# Mutating a minibinder against enamine/imine deaminase

The target is enamine/imine deaminase, or possibly one domain of it. Its site is a largely helical surface bordered by loops, against which a 65-residue minibinder lays its β-strands.

Target sequence: MSITRIEMGPRMSQAVAHGSTVYLAGQVADDPKGKTVTEQTAQILGQIDRLLAAAGTDKTKILMATIYLADIATFAEMNAAWEPWVAAGNTPARATVEAKLVTPDYRVEIAVIAAR

Starting binder: MVIVRLENGEEYEIPYEDIEAKNGLLMYSDEDGNVFWAYKTRDGYEAYFYVAEEKKAYRATFEVR

Predicted starting complex, target first:
């Protein structure tokens, strides 16, 4: 099976497809400073939509989403953006945990694996 | 002004000039923690509004006045 790399940079690709499976790099908000958890999550979900489309798939085919929160107390704020966005009838497996993210500006990171 | 109508019947007015637009996403938040956002679609936008006091997001529509 061939490997396709989407938005490849020197340290990582934003998405990697191998056969029928697509792996997204962990997504953090493109513009995090001064943004709430809900705002950062909304940005991330739009970034995920774009990367999945570039890989020839969409959110109805997400298999797994791992959500990292800088502060687990913000779970409801993250869900406020997630729940209206997620594909009704095709919700992915999901884990949500607390983790220290690479800079304090990032409040949310989401890693996605999808079928295509 | 942008008038945001939530599916629960509530309305909010937000300043047009304060709405950020980038990469197909419209976004605005206020001092109370309310958040408006909208994803561009083929035929318009899919919009949402988070009401901080309720800790709940609603589907929404919006129009510019």

All structures and outcomes here are computed predictions, and binding has not been measured. Each variant is made from, and compared with, the incumbent, the best design so far. Spelled-out residue names refer to the binder, and three-letter names to the target unless marked otherwise.

## 1. Positions 25, 39 and 48

The first variant changes leucine 25 to asparagine, tyrosine 39 to valine and tyrosine 48 to valine. The leucine touches Gln43, while the tyrosines reach Ala42, Pro84 and Trp85. It ranks far worse. No reliable complex emerges, perhaps because too much nonpolar surface is removed.

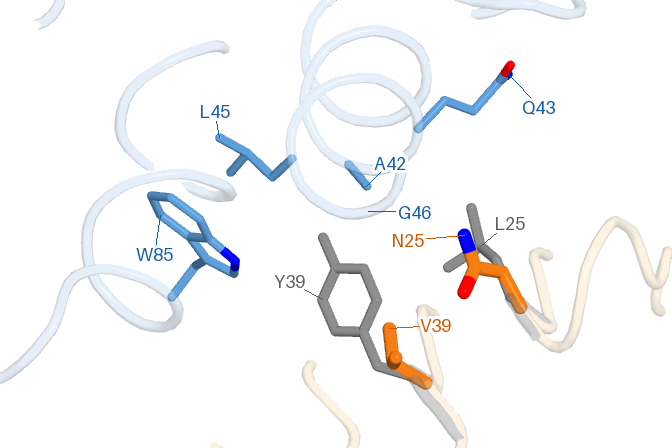
Tyrosine 39 to valine and leucine 25 to asparagine are overlaid on the earlier pose (old side chains gray, new orange) near target Ala42, Gln43 and Trp85 (blue). Only one of the repeated predictions is pictured each time, with dashes for its possible hydrogen bonds; some don't hold up in repeat predictions, and the text doesn't count them.

## 2. Positions 27, 29 and 59

Methionine 27, lying against Lys35, Glu39 and Gln43, becomes lysine; serine 29, hydrogen-bonded to Glu39, becomes tyrosine; and arginine 59, grazing Pro84, becomes phenylalanine. Predicted affinity is much lower. The binder's placement is uncertain, and the new lysine may repel Lys35.

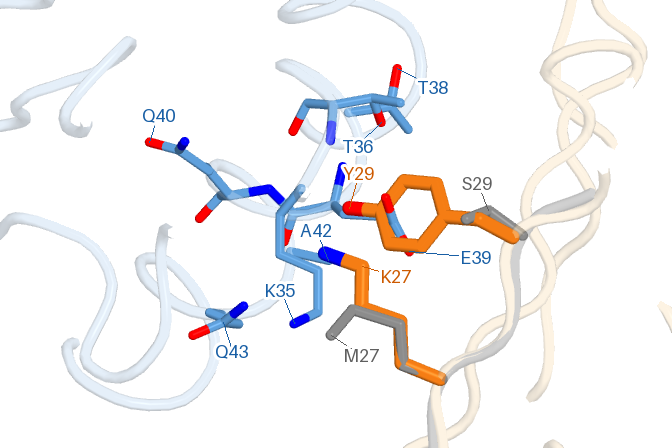
Methionine 27 to lysine and serine 29 to tyrosine are overlaid on the earlier pose near Lys35 and Glu39.

## 3. Positions 27 and 29

Methionine 27 to leucine and serine 29 to histidine alter the same two neighbours of Glu39. Predicted binding is much stronger, making this the incumbent. Leucine keeps methionine's partners, while histidine preserves the hydrogen bond and also reaches Thr36. Either that added contact or leucine's lower flexibility could help.

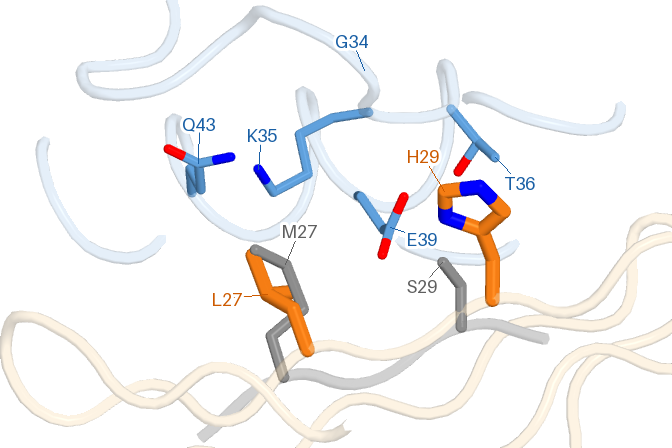
Methionine 27 to leucine and serine 29 to histidine appear beside Lys35, Thr36 and Glu39.

## 4. Positions 29, 53 and 57

Histidine 29, against Thr36 and Glu39, becomes arginine; glutamate 53, in a loop without steady target contact, becomes lysine; and alanine 57, against Ala80, becomes glycine. The variant ranks higher and is carried forward. Arginine forms a salt bridge with Glu39 and a hydrogen bond to the Gly34 backbone. Its length and charge plausibly suit this patch, although its contribution is not isolated.

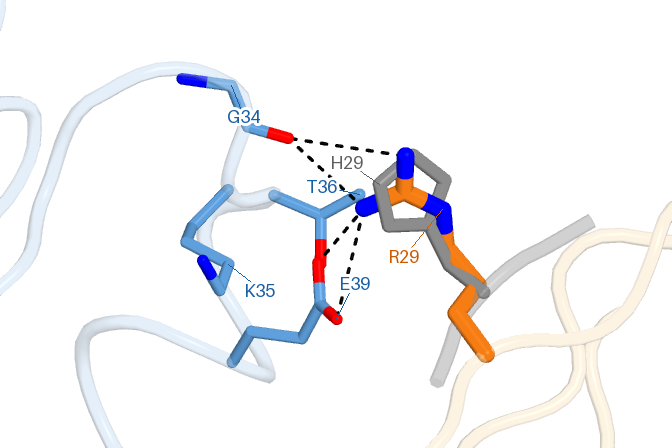
Histidine 29 to arginine is shown with Gly34, Thr36 and Glu39.

## 5. Positions 39, 48 and 55

Tyrosine 39, hydrogen-bonded to the Ala42 backbone, becomes tryptophan; tyrosine 48, against Pro84 and Trp85, becomes glutamine; and lysine 55, near Ala76, becomes leucine. Together they are predicted to weaken binding greatly. No dependable arrangement results, possibly because one position loses its hydroxyl and another its ring.

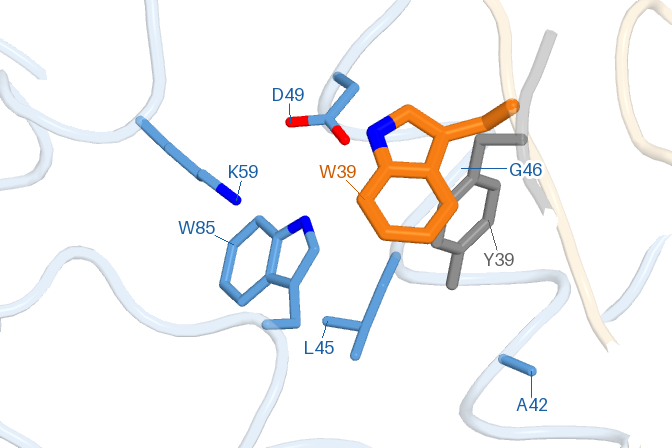
Tyrosine 39 to tryptophan appears near Ala42, Gly46 and Trp85.

## 6. Positions 27, 35 and 56

Leucine 27 to arginine and valine 35 to tryptophan replace two residues touching Glu39, alongside lysine 56 to methionine near Ala80. This variant ranks far lower and cannot be placed with confidence. Crowding and repulsion from Lys35 are plausible causes.

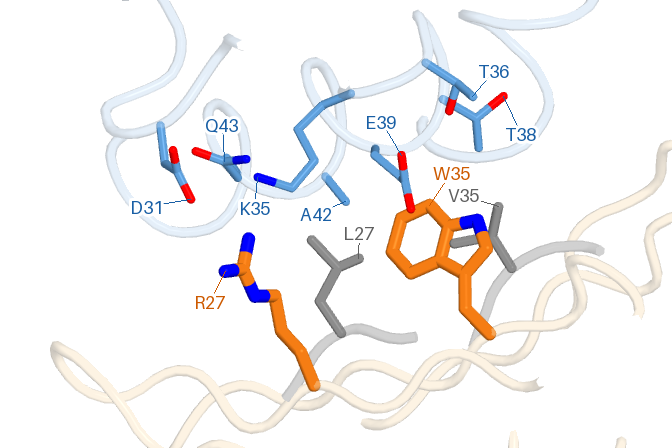
Valine 35 to tryptophan and leucine 27 to arginine appear beside Lys35, Thr38 and Glu39.

## 7. Positions 20, 29 and 58

Glutamate 20 to aspartate and arginine 29 to glutamate change the salt-bridge partners of Lys35 and Glu39, respectively. Tyrosine 58, grazing Pro84, becomes phenylalanine. Predicted binding is far weaker. Both bridges vanish: the shorter aspartate presumably cannot reach, and the new glutamate faces a like charge in Glu39.

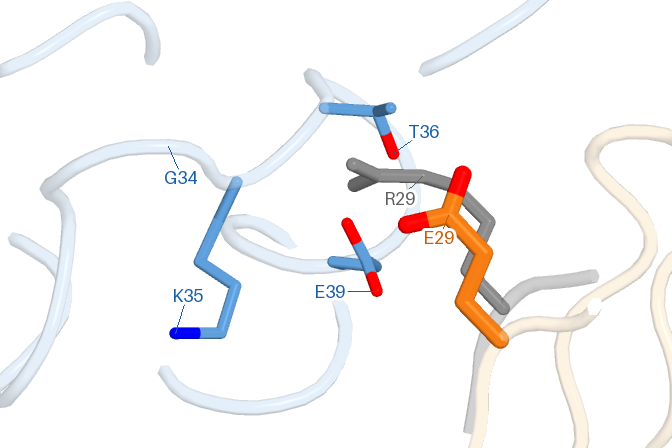
Arginine 29 to glutamate is drawn with Gly34 and Glu39.

## 8. Positions 50 and 51

Tyrosine 50, resting on Thr38 and Ala80, becomes alanine, and valine 51, which has no steady partner, becomes asparagine. Predicted affinity is higher, and both mutations join the incumbent. Alanine hardly meets the target, but valine 35 now touches Thr38, and lysine 55 lies against Ala76 and Glu77. Removing the ring may let neighbouring strands settle closer.

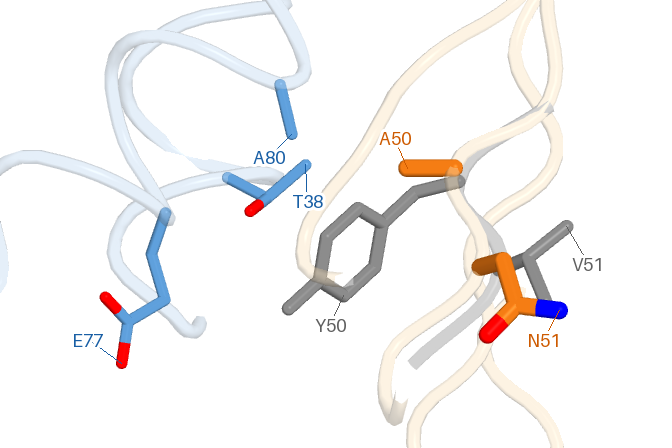
Tyrosine 50 to alanine and valine 51 to asparagine are shown with Thr38, Glu77 and Ala80.

## 9. Positions 27, 29 and 57

Leucine 27 to methionine, arginine 29 to serine and glycine 57 to alanine restore starting residues. In the incumbent, the first two touch Glu39 and the glycine shares a backbone hydrogen bond with Ala80. The reversion ranks much worse. Serine still hydrogen-bonds to Glu39, but the salt bridge and the bonds to Gly34 and Ala80 disappear, probably explaining the decline.

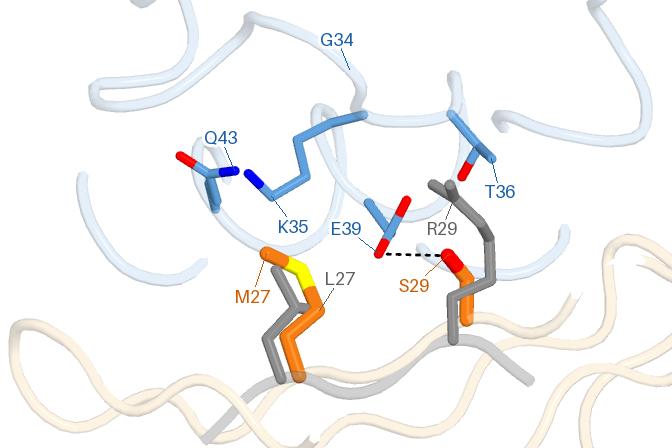
Leucine 27 to methionine and arginine 29 to serine appear near Gly34, Glu39 and Gln43.

## 10. Positions 25 and 58

Leucine 25, against Gln43, becomes phenylalanine, and tyrosine 58, near Pro84, becomes arginine. Predicted affinity is lower. Phenylalanine touches both Ala42 and Gln43, and arginine still grazes Pro84, so the contacts offer no clear explanation.

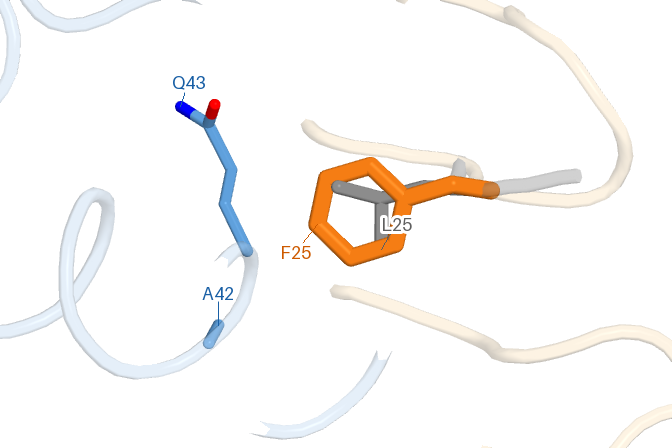
Leucine 25 to phenylalanine is shown with Ala42 and Gln43.

## 11. Positions 50 and 59

Alanine 50, just brushing Thr38 and Ala80, becomes valine, while arginine 59, hydrogen-bonded to the Pro84 backbone, becomes asparagine. The pair is predicted to weaken binding. Asparagine keeps the bond and valine makes fuller contact, but tryptophan 37 loses Thr38 and tyrosine 39 loses Ala42, suggesting that the added bulk shifts the sheet.

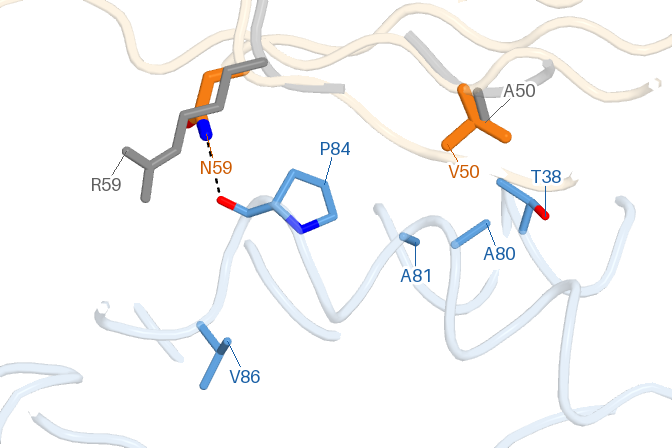
Alanine 50 to valine and arginine 59 to asparagine appear with Thr38, Ala80 and Pro84.

## 12. Positions 48 and 56

Tyrosine 48, spanning Pro84 and Trp85, becomes valine, and lysine 56, near Ala80, becomes glutamine. The result ranks far lower. Valine seems too short to reach Trp85, and tyrosine 39 trades its hydrogen bond with Ala42 for one with target Lys59.

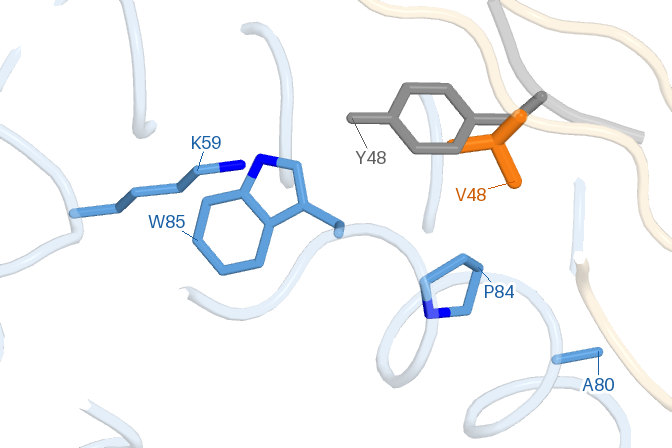
Tyrosine 48 to valine is drawn beside Pro84 and Trp85.

## 13. Positions 50 and 59

Alanine 50 to serine and arginine 59 to glutamate revisit the positions facing Ala80 and Pro84. Predicted binding is much weaker. Serine touches Ala80, where its hydroxyl may be poorly accommodated. The bond to Pro84 is lost, probably because a carboxylate cannot donate a hydrogen to a backbone carbonyl.

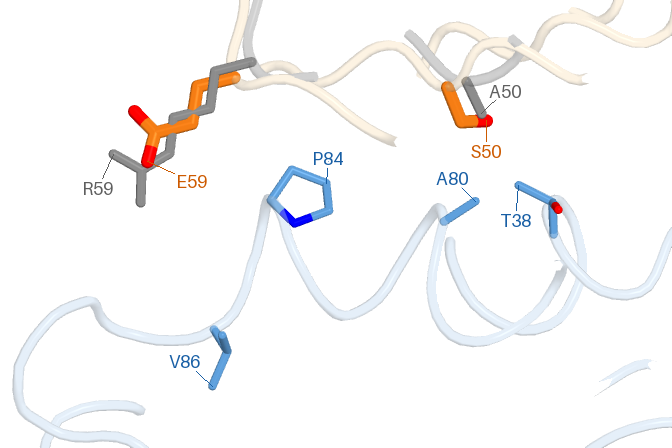
Alanine 50 to serine and arginine 59 to glutamate appear with Ala80 and Pro84.

## 14. Positions 27 and 55

Leucine 27, against Lys35 and Glu39, becomes phenylalanine, and lysine 55, against Ala76 and Glu77, becomes glycine. Predicted affinity is far lower. Lys35 loses both its contact with binder position 27 and its salt bridge, perhaps displaced by the ring, while glycine has no side chain to offer Glu77.

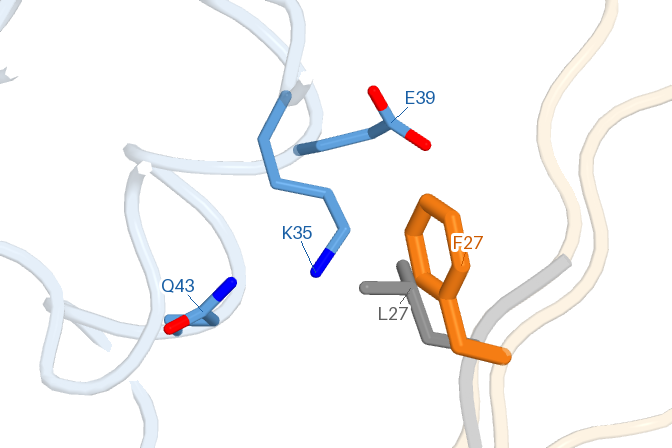
Leucine 27 to phenylalanine is shown near Lys35, Glu39 and Gln43.

## 15. Positions 39 and 59

Tyrosine 39 to glutamine and arginine 59 to histidine replace residues bonded to the backbones of Ala42 and Pro84. The variant ranks worse. Histidine retains its bond, whereas glutamine touches only Gly46, making the lost Ala42 contact the likelier cause.

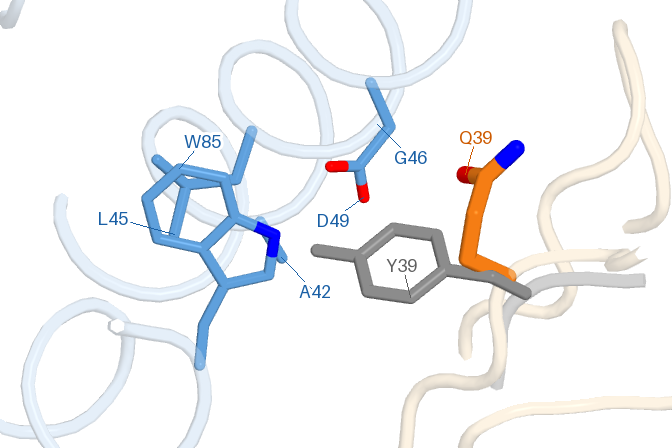
Tyrosine 39 to glutamine appears beside Ala42 and Gly46.

## 16. Positions 27 and 50

Leucine 27, on Lys35 and Glu39, becomes phenylalanine, and alanine 50, near Thr38 and Ala80, becomes proline. These mutations are predicted to weaken binding sharply. The complex is poorly defined, and proline, lacking a backbone amide hydrogen, may disrupt its strand.

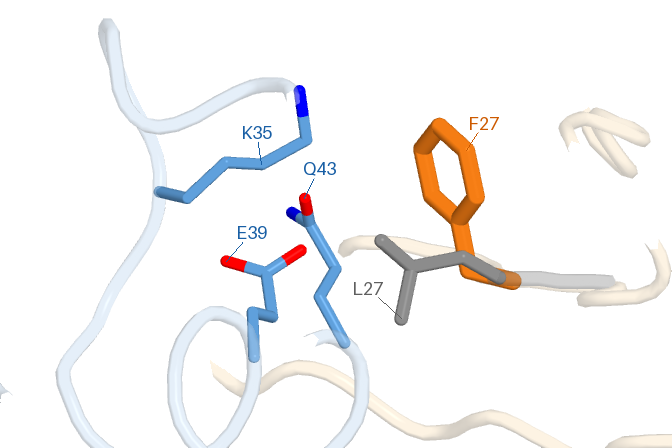
Leucine 27 to phenylalanine is overlaid on the earlier pose near Lys35 and Glu39.

## 17. Positions 29 and 48

Arginine 29, bonded to Gly34 and Glu39, becomes leucine, and tyrosine 48, against Pro84 and Trp85, becomes histidine. This combination ranks far worse. Leucine touches Thr36 and Glu39 without making polar bonds, and histidine misses Trp85; either loss could contribute.

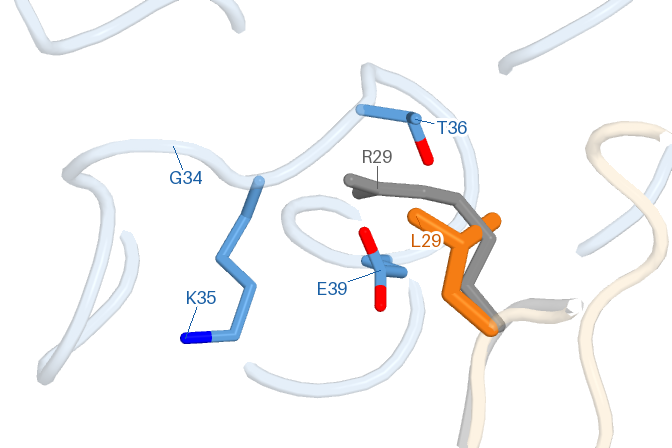
Arginine 29 to leucine is drawn with Gly34, Thr36 and Glu39.

## 18. Positions 22, 39 and 59

Lysine 22, without a steady partner, becomes tyrosine; tyrosine 39, bonded to Ala42, becomes arginine; and arginine 59, bonded to Pro84, becomes glutamate. Predicted binding is far weaker. No trustworthy placement is found, possibly because both hydrogen bonds are disturbed.

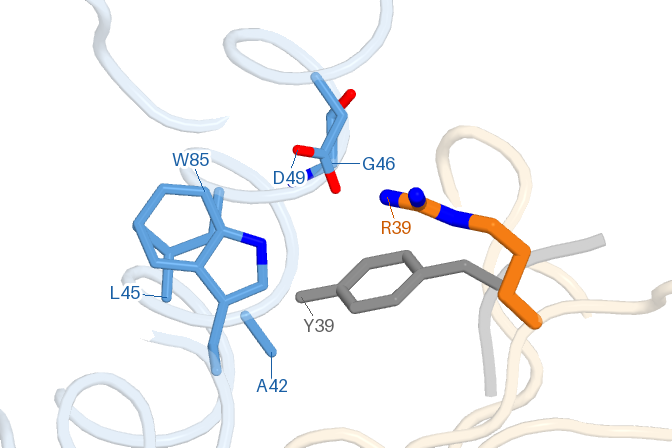
Tyrosine 39 to arginine is overlaid on the earlier pose near Ala42 and Gly46.

## What the predictions favor

Variant 8 is the best design overall and ranks far higher than the start. It carries binder Leu27, Arg29, Ala50, Asn51, Lys53 and Gly57.

Final binder: MVIVRLENGEEYEIPYEDIEAKNGLLLYRDEDGNVFWAYKTRDGYEAYFANAKEKKGYRATFEVR

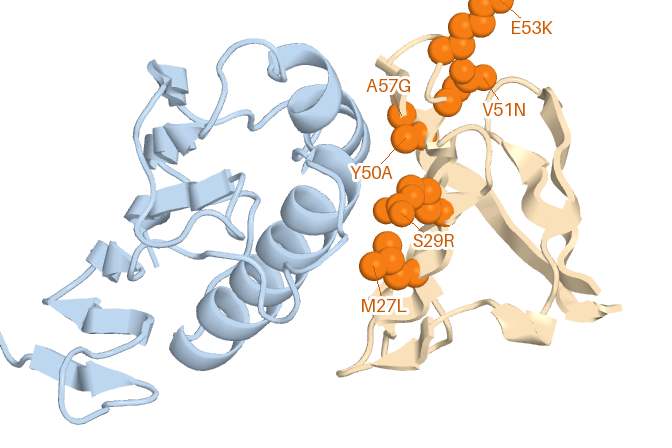
The final complex shows the target in pale blue and the binder in pale orange, with side chains that differ from the start as orange spheres.

Because every variant combines mutations, preferences at single positions remain inferences. At the charged end of the site, the predictions favor a long, positive side chain, binder Arg29, to engage target Glu39 and Gly34. Target Lys35 is best served by the aliphatic binder Leu27 and an acid with the reach of binder Glu20.

Across the helices, they favor nonpolar and aromatic contacts: binder Leu25 on target Gln43, binder Tyr39 bonded to target Ala42, and binder Tyr48 covering target Pro84 and Trp85. Binder Val35 and Trp37 fill the centre, though the latter is never varied. Near target Ala80, small residues such as binder Ala50 and Gly57 appear to permit a close approach, flanked by a long lysine at binder position 55 and a hydrogen-bond donor at 59.

The predictions disfavor acids at binder positions 29 and 59, positive charge or a ring at 27, bulk or proline at 50, and every tested replacement of tyrosines 39 and 48.